# An antibody against a DUF1820 protein, swap by swap

A glutamine on one of the target's strands lies at the heart of this site, touched by two heavy-chain loops of the starting antibody Fv. The target is a bacterial DUF1820 domain-containing protein. All structures and binding effects below, however believable, are computed rather than measured.

Target: MSKPRQIYKVIFLNNGKVYELYASHIYQSELYGFIEVEAFLFGERAQMVVDPSEERLKNEFAGVQRSFIPLHAVIRIDEVEKEGISKISEAGGSNVSAFPMPLGPGGKKS

Starting Fv: VH: EVQLVESGGGLVQPGGSLRLSCAASEITFSNSNLRWVRQAPGKGLEWVSDIFYRGTTRYADSVKGRFSISRDNSKNTMYLQMSDLRAEDTAVYYCARLQITPLFALAVWGQGTTVTVSS VL: DIQMTQSPASLSASVGDRVTISCQASQDISYMLNWYQHKPGRAPKLLIFDASRLHTGVPSRFSGSGSGTHFTLTISSLQPEDIATYYCLQLGSKTLTFGGGTKVEIK

In silico complex, binder last:
Amino acid sequence: MSKPRQIYKVIFLNNGKVYELYASHIYQSELYGFIEVEAFLFGERAQMVVDPSEERLKNEFAGVQRSFIPLHAVIRIDEVEKEGISKISEAGGSNVSAFPMPLGPGGKKS
Amino acid sequence: EVQLVESGGGLVQPGGSLRLSCAASEITFSNSNLRWVRQAPGKGLEWVSDIFYRGTTRYADSVKGRFSISRDNSKNTMYLQMSDLRAEDTAVYYCARLQITPLFALAVWGQGTTVTVSS
Amino acid sequence: DIQMTQSPASLSASVGDRVTISCQASQDISYMLNWYQHKPGRAPKLLIFDASRLHTGVPSRFSGSGSGTHFTLTISSLQPEDIATYYCLQLGSKTLTFGGGTKVEIK
Repeated sequence: MSKPRQIYKVIFLNNGKVYELYASHIYQSELYGFIEVEAFLFGERAQMVVDPSEERLKNEFAGVQRSFIPLHAVIRIDEVEKEGISKISEAGGSNVSAFPMPLGPGGKKS
Repeated sequence: EVQLVESGGGLVQPGGSLRLSCAASEITFSNSNLRWVRQAPGKGLEWVSDIFYRGTTRYADSVKGRFSISRDNSKNTMYLQMSDLRAEDTAVYYCARLQITPLFALAVWGQGTTVTVSS
Repeated sequence: DIQMTQSPASLSASVGDRVTISCQASQDISYMLNWYQHKPGRAPKLLIFDASRLHTGVPSRFSGSGSGTHFTLTISSLQPEDIATYYCLQLGSKTLTFGGGTKVEIK
């Protein structure tokens, strides 16, 4: 009996922007304080309408086999039934809290 | 549902050796970071050792040099080779698996196997 | 290594009481703290992860709070089945450290 493919949605803060990506593999890294994300999923849909943000992300991650993302930058990891459209947006005035790290009142340390 | 089953516990004399096994029922074993945790009689839970999905290992100071963790992904099994056993190693030994969702939830545990070290 | 100081070591309370257990870390561990319930002869059971998030299937009378170095587990209305030893676990360093445990009993 084959198991369903695992699909993860990873949301993280990078260089002032919020990235929302889909991947099939995520691991806790032996490099302390990081997660490893590999097998990114882009454009796996049959739809011909292209999201410019997703195309930019696909190009940004072209040739990347594995990304090491610091835990303090991870906002959220969800296991999802199907991949969506990858997105990049500005980290605006919304309350953006890293999944393992506080971004609230206690997060302003030297 | 994921299940972890420990085995290999028993009675052993000080200075002796035992190998514990942790068998997993799930095909995602090779992608898992795995842990051994123990509880001595009347004591709290104590982390013993980790093995990462790529084979890197970590050990608590109390067992470093005497215990060796390993994995065989083809058998979905993790091992703890214990050598130079001492009375303070008497405990129930649990294996546990770290989950990715929710992140860092050590939520899947075996029922434990008992090791007794006595003269 | 990060030291985890858990208090109290034991407590007794009546059914329906509000129970609070605390954990203090020797260093800032952000939200990287889990709470476990452990009953004799059973595997430890995850209650709370990321300091405050309730694990699936855990009754809503359990809640967690805190960040940085000070964390609490609260049982809003103690039930007979909550008799157990409770442990915090820090995951904010290279090693894993459990608190010393809190044994909860019914008066």

HC and LC mark heavy- and light-chain residues, numbered sequentially along each chain; unmarked residues belong to the target. Each design modifies the incumbent, the best design so far.

## Design 1: HC Asn33His and Leu103Ile

HC Asn33, in CDR-H1, hydrogen-bonds to the backbone of Gln28, while HC Leu103, in CDR-H3, rests on Phe99. Set against the starting Fv, the variant is indistinguishable in predicted binding, so neither swap is kept.

The pose shifts: the histidine bonds to Gln28, and the isoleucine meets Leu71 and Ile77. Gains and losses elsewhere probably cancel.

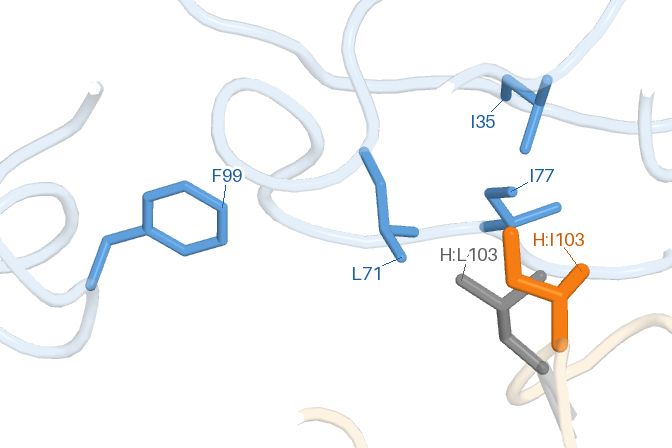
HC Leu103Ile near Leu71, Ile77 and Phe99, with the old side chain gray, the new one orange and target residues blue. Dashes in these pictures mark polar contacts in a single prediction; the text counts only contacts that most of the models share.

## Design 2: HC Tyr53Trp, Leu98Gly and Ile100Phe

HC Tyr53, in CDR-H2, lies against Tyr27 and hydrogen-bonds to Glu36 and Arg66. In CDR-H3, HC Leu98 touches Gln28, and HC Ile100 touches Ile26, Tyr27 and Ile77. The variant is predicted to bind more weakly than the incumbent and is dropped.

No reliable pose emerges. Glycine removes packing and the larger rings may crowd the site, but the blame cannot be apportioned.

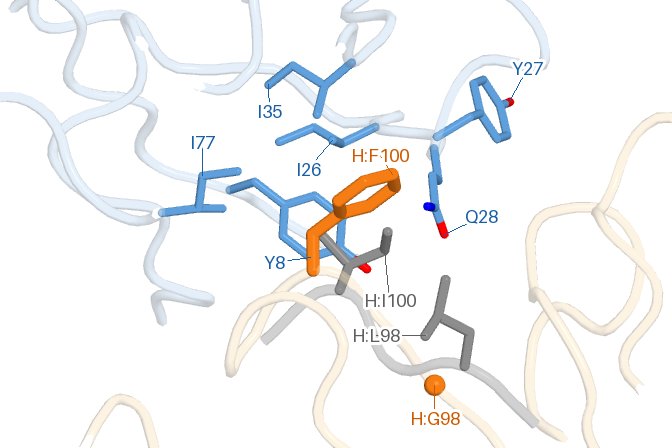
HC Ile100Phe and Leu98Gly with Ile26, Tyr27, Gln28 and Ile77.

## Design 3: HC Asn33Pro, HC Thr101Lys and LC Lys94Pro

HC Asn33 holds the Gln28 backbone. HC Thr101 sits among Tyr8, Ile77, Asp78 and Glu79, hydrogen-bonding to the last, and LC Lys94, in CDR-L3, leans on Tyr32. This combination is predicted to reduce affinity and is discarded.

The complex cannot be modelled with confidence. Prolines may distort the loops, or lysine may be too long for threonine's niche despite the nearby acids.

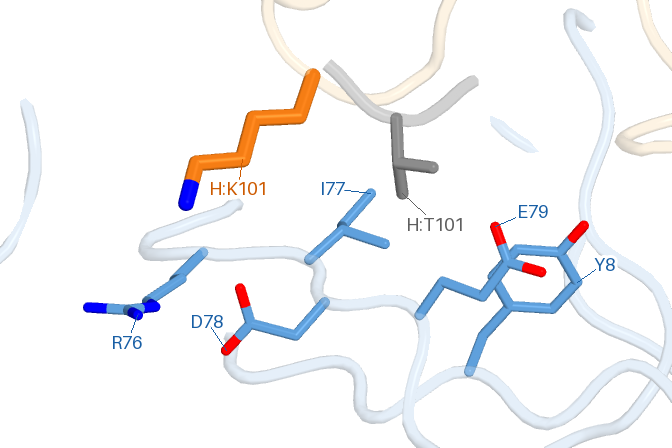
HC Thr101Lys beside Tyr8, Ile77, Asp78 and Glu79.

## Design 4: LC Tyr31His and Lys94Glu

LC Tyr31, in CDR-L1, contacts Pro100, and LC Lys94 contacts Tyr32. These swaps seem to help predicted binding, and both enter the incumbent.

The histidine finds no stable partner, while the glutamate still rests on Tyr32 despite the reversed charge. HC Phe104 gains Ile35, but the contacts offer no clear explanation.

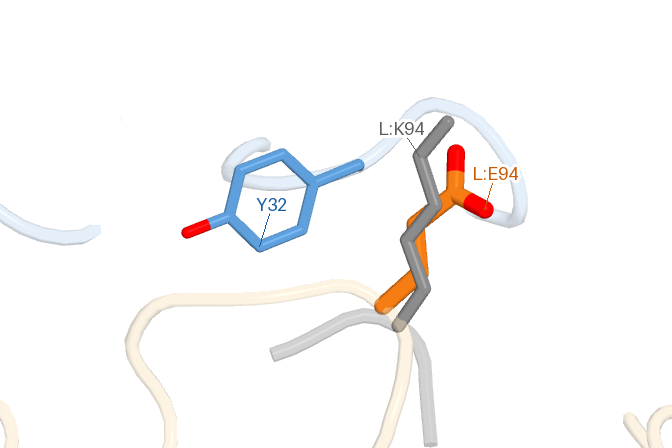
LC Lys94Glu next to Tyr32.

## Design 5: HC Asn33Arg, Arg54Lys and Phe104His

HC Asn33 bonds to Gln28. HC Arg54 forms a salt bridge with Glu36 but sits near the like-charged Arg66. HC Phe104 packs against Tyr27, Gln28, Ile35 and Leu71. Compared with the incumbent, predicted binding is far inferior, and the design is rejected.

There is no trustworthy pose. Polar histidine may suit the partly hydrophobic patch poorly, or arginine may crowd Gln28; neither is tested alone.

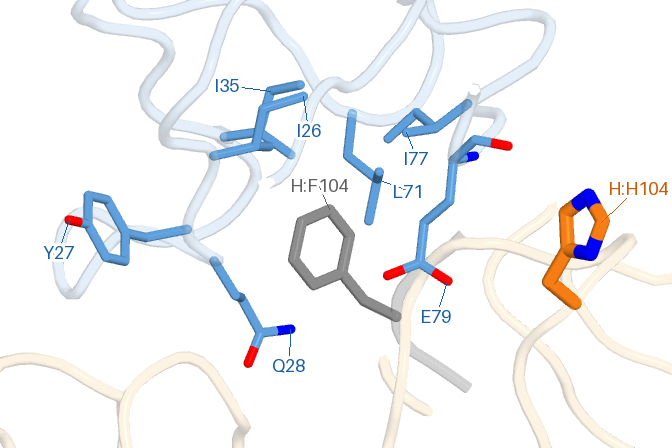
HC Phe104His, laid onto the earlier design's pose, with Tyr27, Gln28, Ile35 and Leu71.

## Design 6: HC Tyr53His

HC Tyr53 now touches Tyr27 and hydrogen-bonds to Glu36. The variant is expected to bind on par with the incumbent, which stays.

Histidine keeps the Tyr27 contact but loses the hydrogen bond, suggesting that this bond adds little.

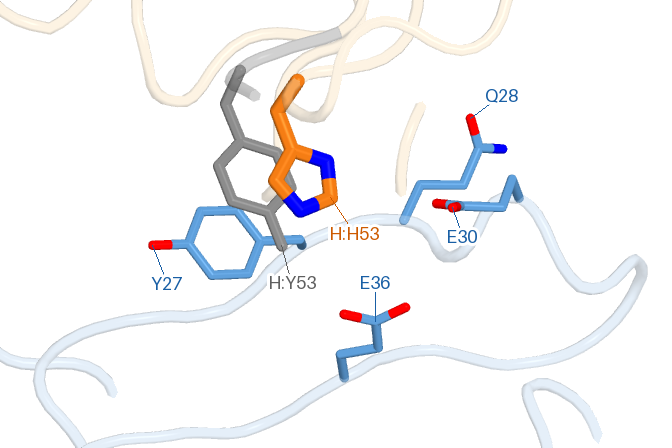
HC Tyr53His near Tyr27 and Glu36.

## Design 7: HC Tyr53Arg and LC Ser30Phe

HC Tyr53 has the same partners, while LC Ser30, in CDR-L1, has no steady one by now. The pair is predicted to enhance affinity and is carried forward.

Arginine preserves the Tyr27 packing and adds a salt bridge to Glu38. Phenylalanine reaches His72, as does the neighboring LC Met32. Either the charge pairing or the added surface could be responsible.

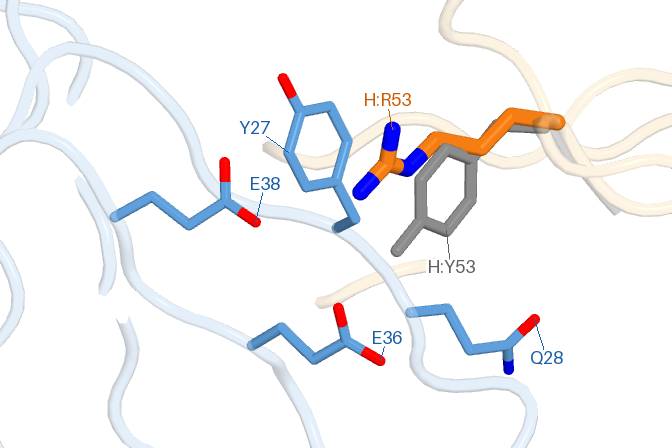
HC Tyr53Arg with Tyr27, Glu36 and Glu38.

## Design 8: LC Met32Leu

LC Met32 lies against Leu71 and His72 on a target helix. The swap appears to help modelled binding and joins the incumbent.

Leucine touches the same residues, and HC Thr101 regains its bond to Glu79. A branched, less flexible side chain plausibly fits this helix better.

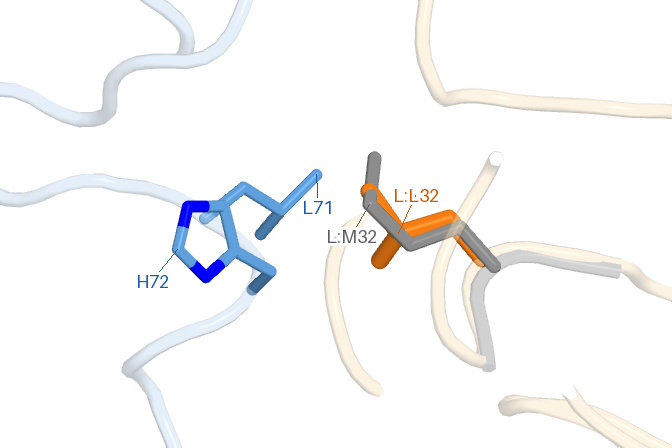
LC Met32Leu against Leu71 and His72.

## Design 9: LC Leu91His and Gly92Phe

In CDR-L3, LC Leu91 makes no lasting contact and LC Gly92 only grazes Tyr32. Predicted binding cannot be told apart from the incumbent's, so the pair is set aside.

The histidine brushes Tyr32 and Leu71, and the phenylalanine's backbone bonds to Tyr32. The new rings apparently bury too little surface to matter.

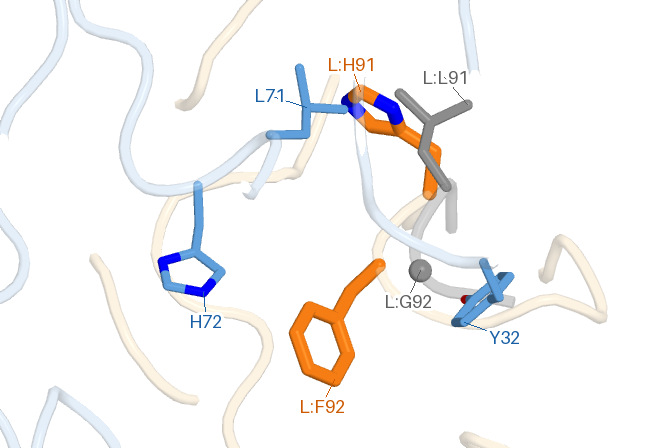
LC Leu91His and Gly92Phe near Tyr32, Leu71 and His72.

## Design 10: HC Asn33Thr, LC Leu91His and LC Gly92Phe

The same light-chain swaps accompany a change at HC Asn33, which hydrogen-bonds to the backbone and side chain of Gln28. This variant is predicted to bind more strongly than the incumbent, and all three swaps are kept.

Threonine retains a bond to Gln28, although HC Arg35 loses its own. The LC His91 backbone bonds to Tyr32, and CDR-H2 gains contacts with Glu30 and Tyr32. Comparison with Design 9 points to threonine, at least alongside this pair. Its compact shape may let the neighboring loop settle closer.

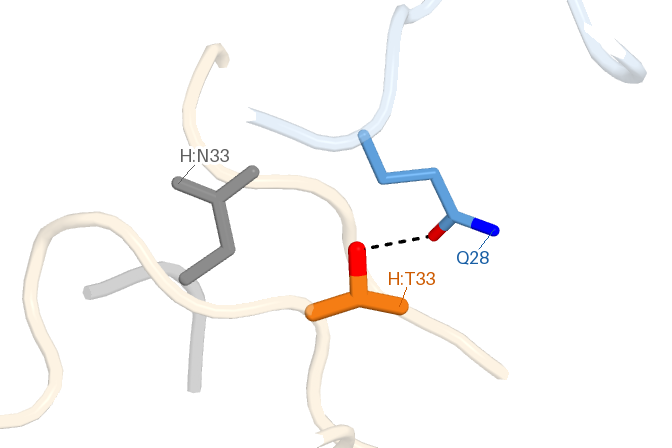
HC Asn33Thr beside Gln28.

## Design 11: HC Arg54Lys and Pro102Leu

HC Arg54 touches Glu30 and pairs with Glu36, still close to Arg66. HC Pro102, in CDR-H3, has no consistent partner. The prediction marks these swaps as affinity-enhancing, and both are adopted.

Lysine keeps Glu30 but loses the salt bridge, and leucine makes no steady contact, so the contacts leave the gain unexplained. Removing proline may relax the loop. The result also suggests that HC Arg54Lys alone did not sink Design 5.

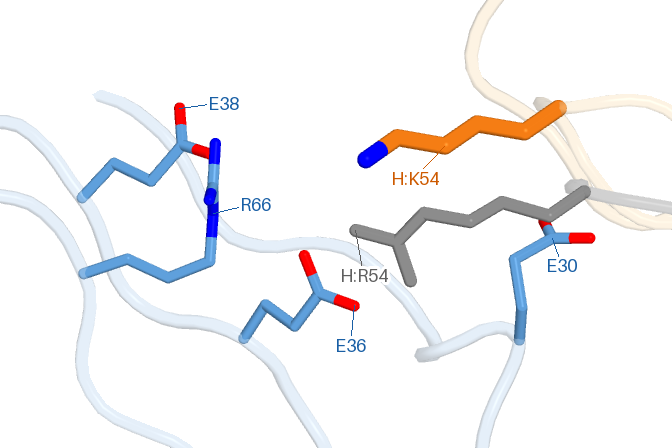
HC Arg54Lys among Glu30, Glu36 and Arg66.

## Design 12: HC Ser30Arg

HC Ser30, in CDR-H1, does not steadily touch the target. The swap looks neutral for computed binding and is not kept.

Arginine finds no partner either, which probably explains the tie.

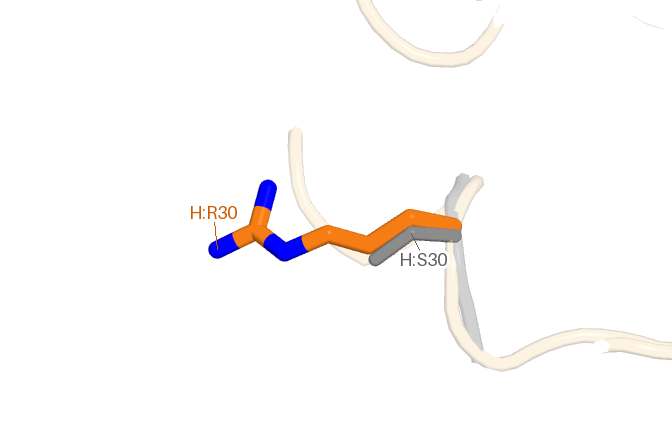
HC Ser30Arg, with the old binder laid onto the new pose and no target residue near enough to draw.

## Design 13: LC Asp50Glu and His91Tyr

LC Asp50, in CDR-L2, skims Ile75, and the LC His91 backbone bonds to Tyr32. Set against the incumbent, the variant has inferior predicted binding and is dropped.

Tyrosine keeps the bond and adds Leu71, while glutamate lightly touches Val74, Ile75 and Pro100. HC Thr101 loses Tyr8, so the larger side chains may nudge CDR-H3 out of place.

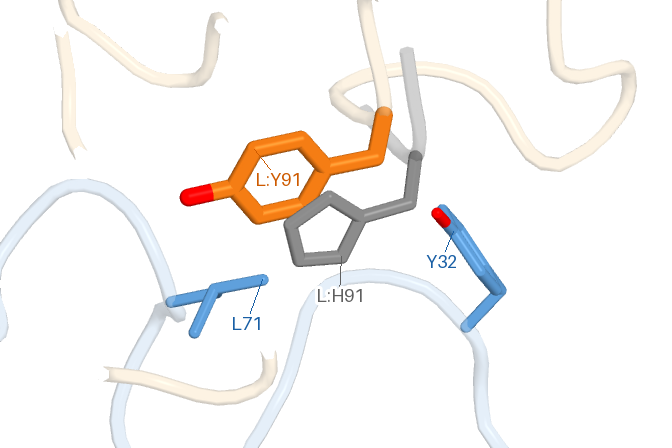
LC His91Tyr with Tyr32 and Leu71.

## Design 14: HC Arg58Tyr

HC Arg58, in CDR-H2, hydrogen-bonds to the Glu30 backbone. The variant is expected to bind about as well as the incumbent, which remains.

Tyrosine gives up that bond and packs on Tyr32, apparently an even trade.

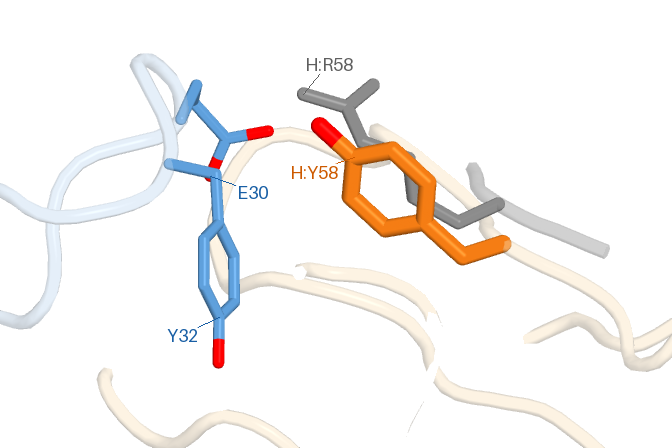
HC Arg58Tyr near Glu30 and Tyr32.

## Design 15: HC Phe52Met

HC Phe52, in CDR-H2, covers Gln28, Glu30 and Tyr32. The swap is predicted to be affinity-neutral, so phenylalanine stays.

Methionine loses Gln28 but keeps the others, suggesting that nonpolar bulk matters more here than a ring.

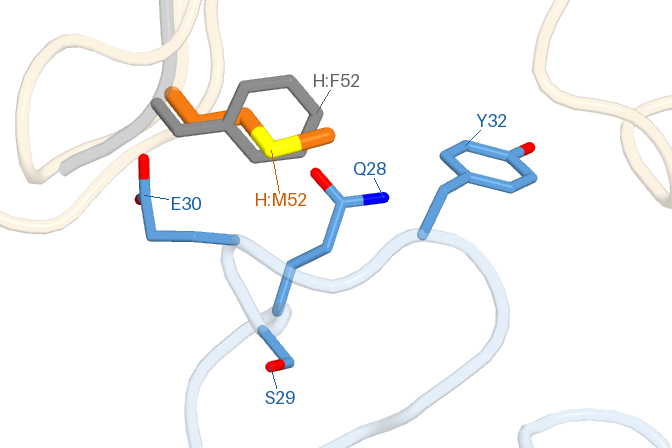
HC Phe52Met with Gln28, Glu30 and Tyr32.

## What the target wants

Design 11 is the best overall, with a confidently modelled interface and far better predicted binding than the start.

Final Fv: VH: EVQLVESGGGLVQPGGSLRLSCAASEITFSNSTLRWVRQAPGKGLEWVSDIFRKGTTRYADSVKGRFSISRDNSKNTMYLQMSDLRAEDTAVYYCARLQITLLFALAVWGQGTTVTVSS VL: DIQMTQSPASLSASVGDRVTISCQASQDIFHLLNWYQHKPGRAPKLLIFDASRLHTGVPSRFSGSGSGTHFTLTISSLQPEDIATYYCLQHFSETLTFGGGTKVEIK

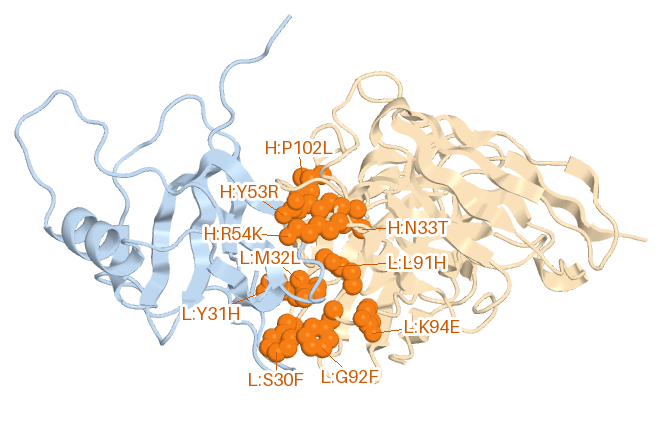
The final complex, with the target pale blue, the binder pale orange and side chains that differ from the start as orange spheres.

The predictions favor a compact hydrogen-bonding residue, threonine, at HC 33 facing Gln28. Around Ile26, Tyr27, Ile35 and Ile77, they support keeping the snug packing of HC Ile100, Thr101 and Phe104. Along Tyr27, Glu30 and the nearby acids, they favor a basic, hydrogen-bonding CDR-H2: HC Arg53 ends up paired with Glu36, while HC Lys54 and Thr56 hold Glu30. HC 52 and 58 tolerate some variation.

On the light chain, the Leu71–His72 helix appears to prefer nonpolar cover from LC Leu32, probably helped by LC Phe30, while CDR-L3 holds Tyr32 largely through its backbone.

The predictions discourage combining drastic changes of size or polarity in the CDR-H3 core with other swaps, and enlarging LC 50 and 91 together. Proline and arginine at HC 33 appear only in poorer designs, though never alone, and a charge added beyond the target's reach brings no predicted benefit.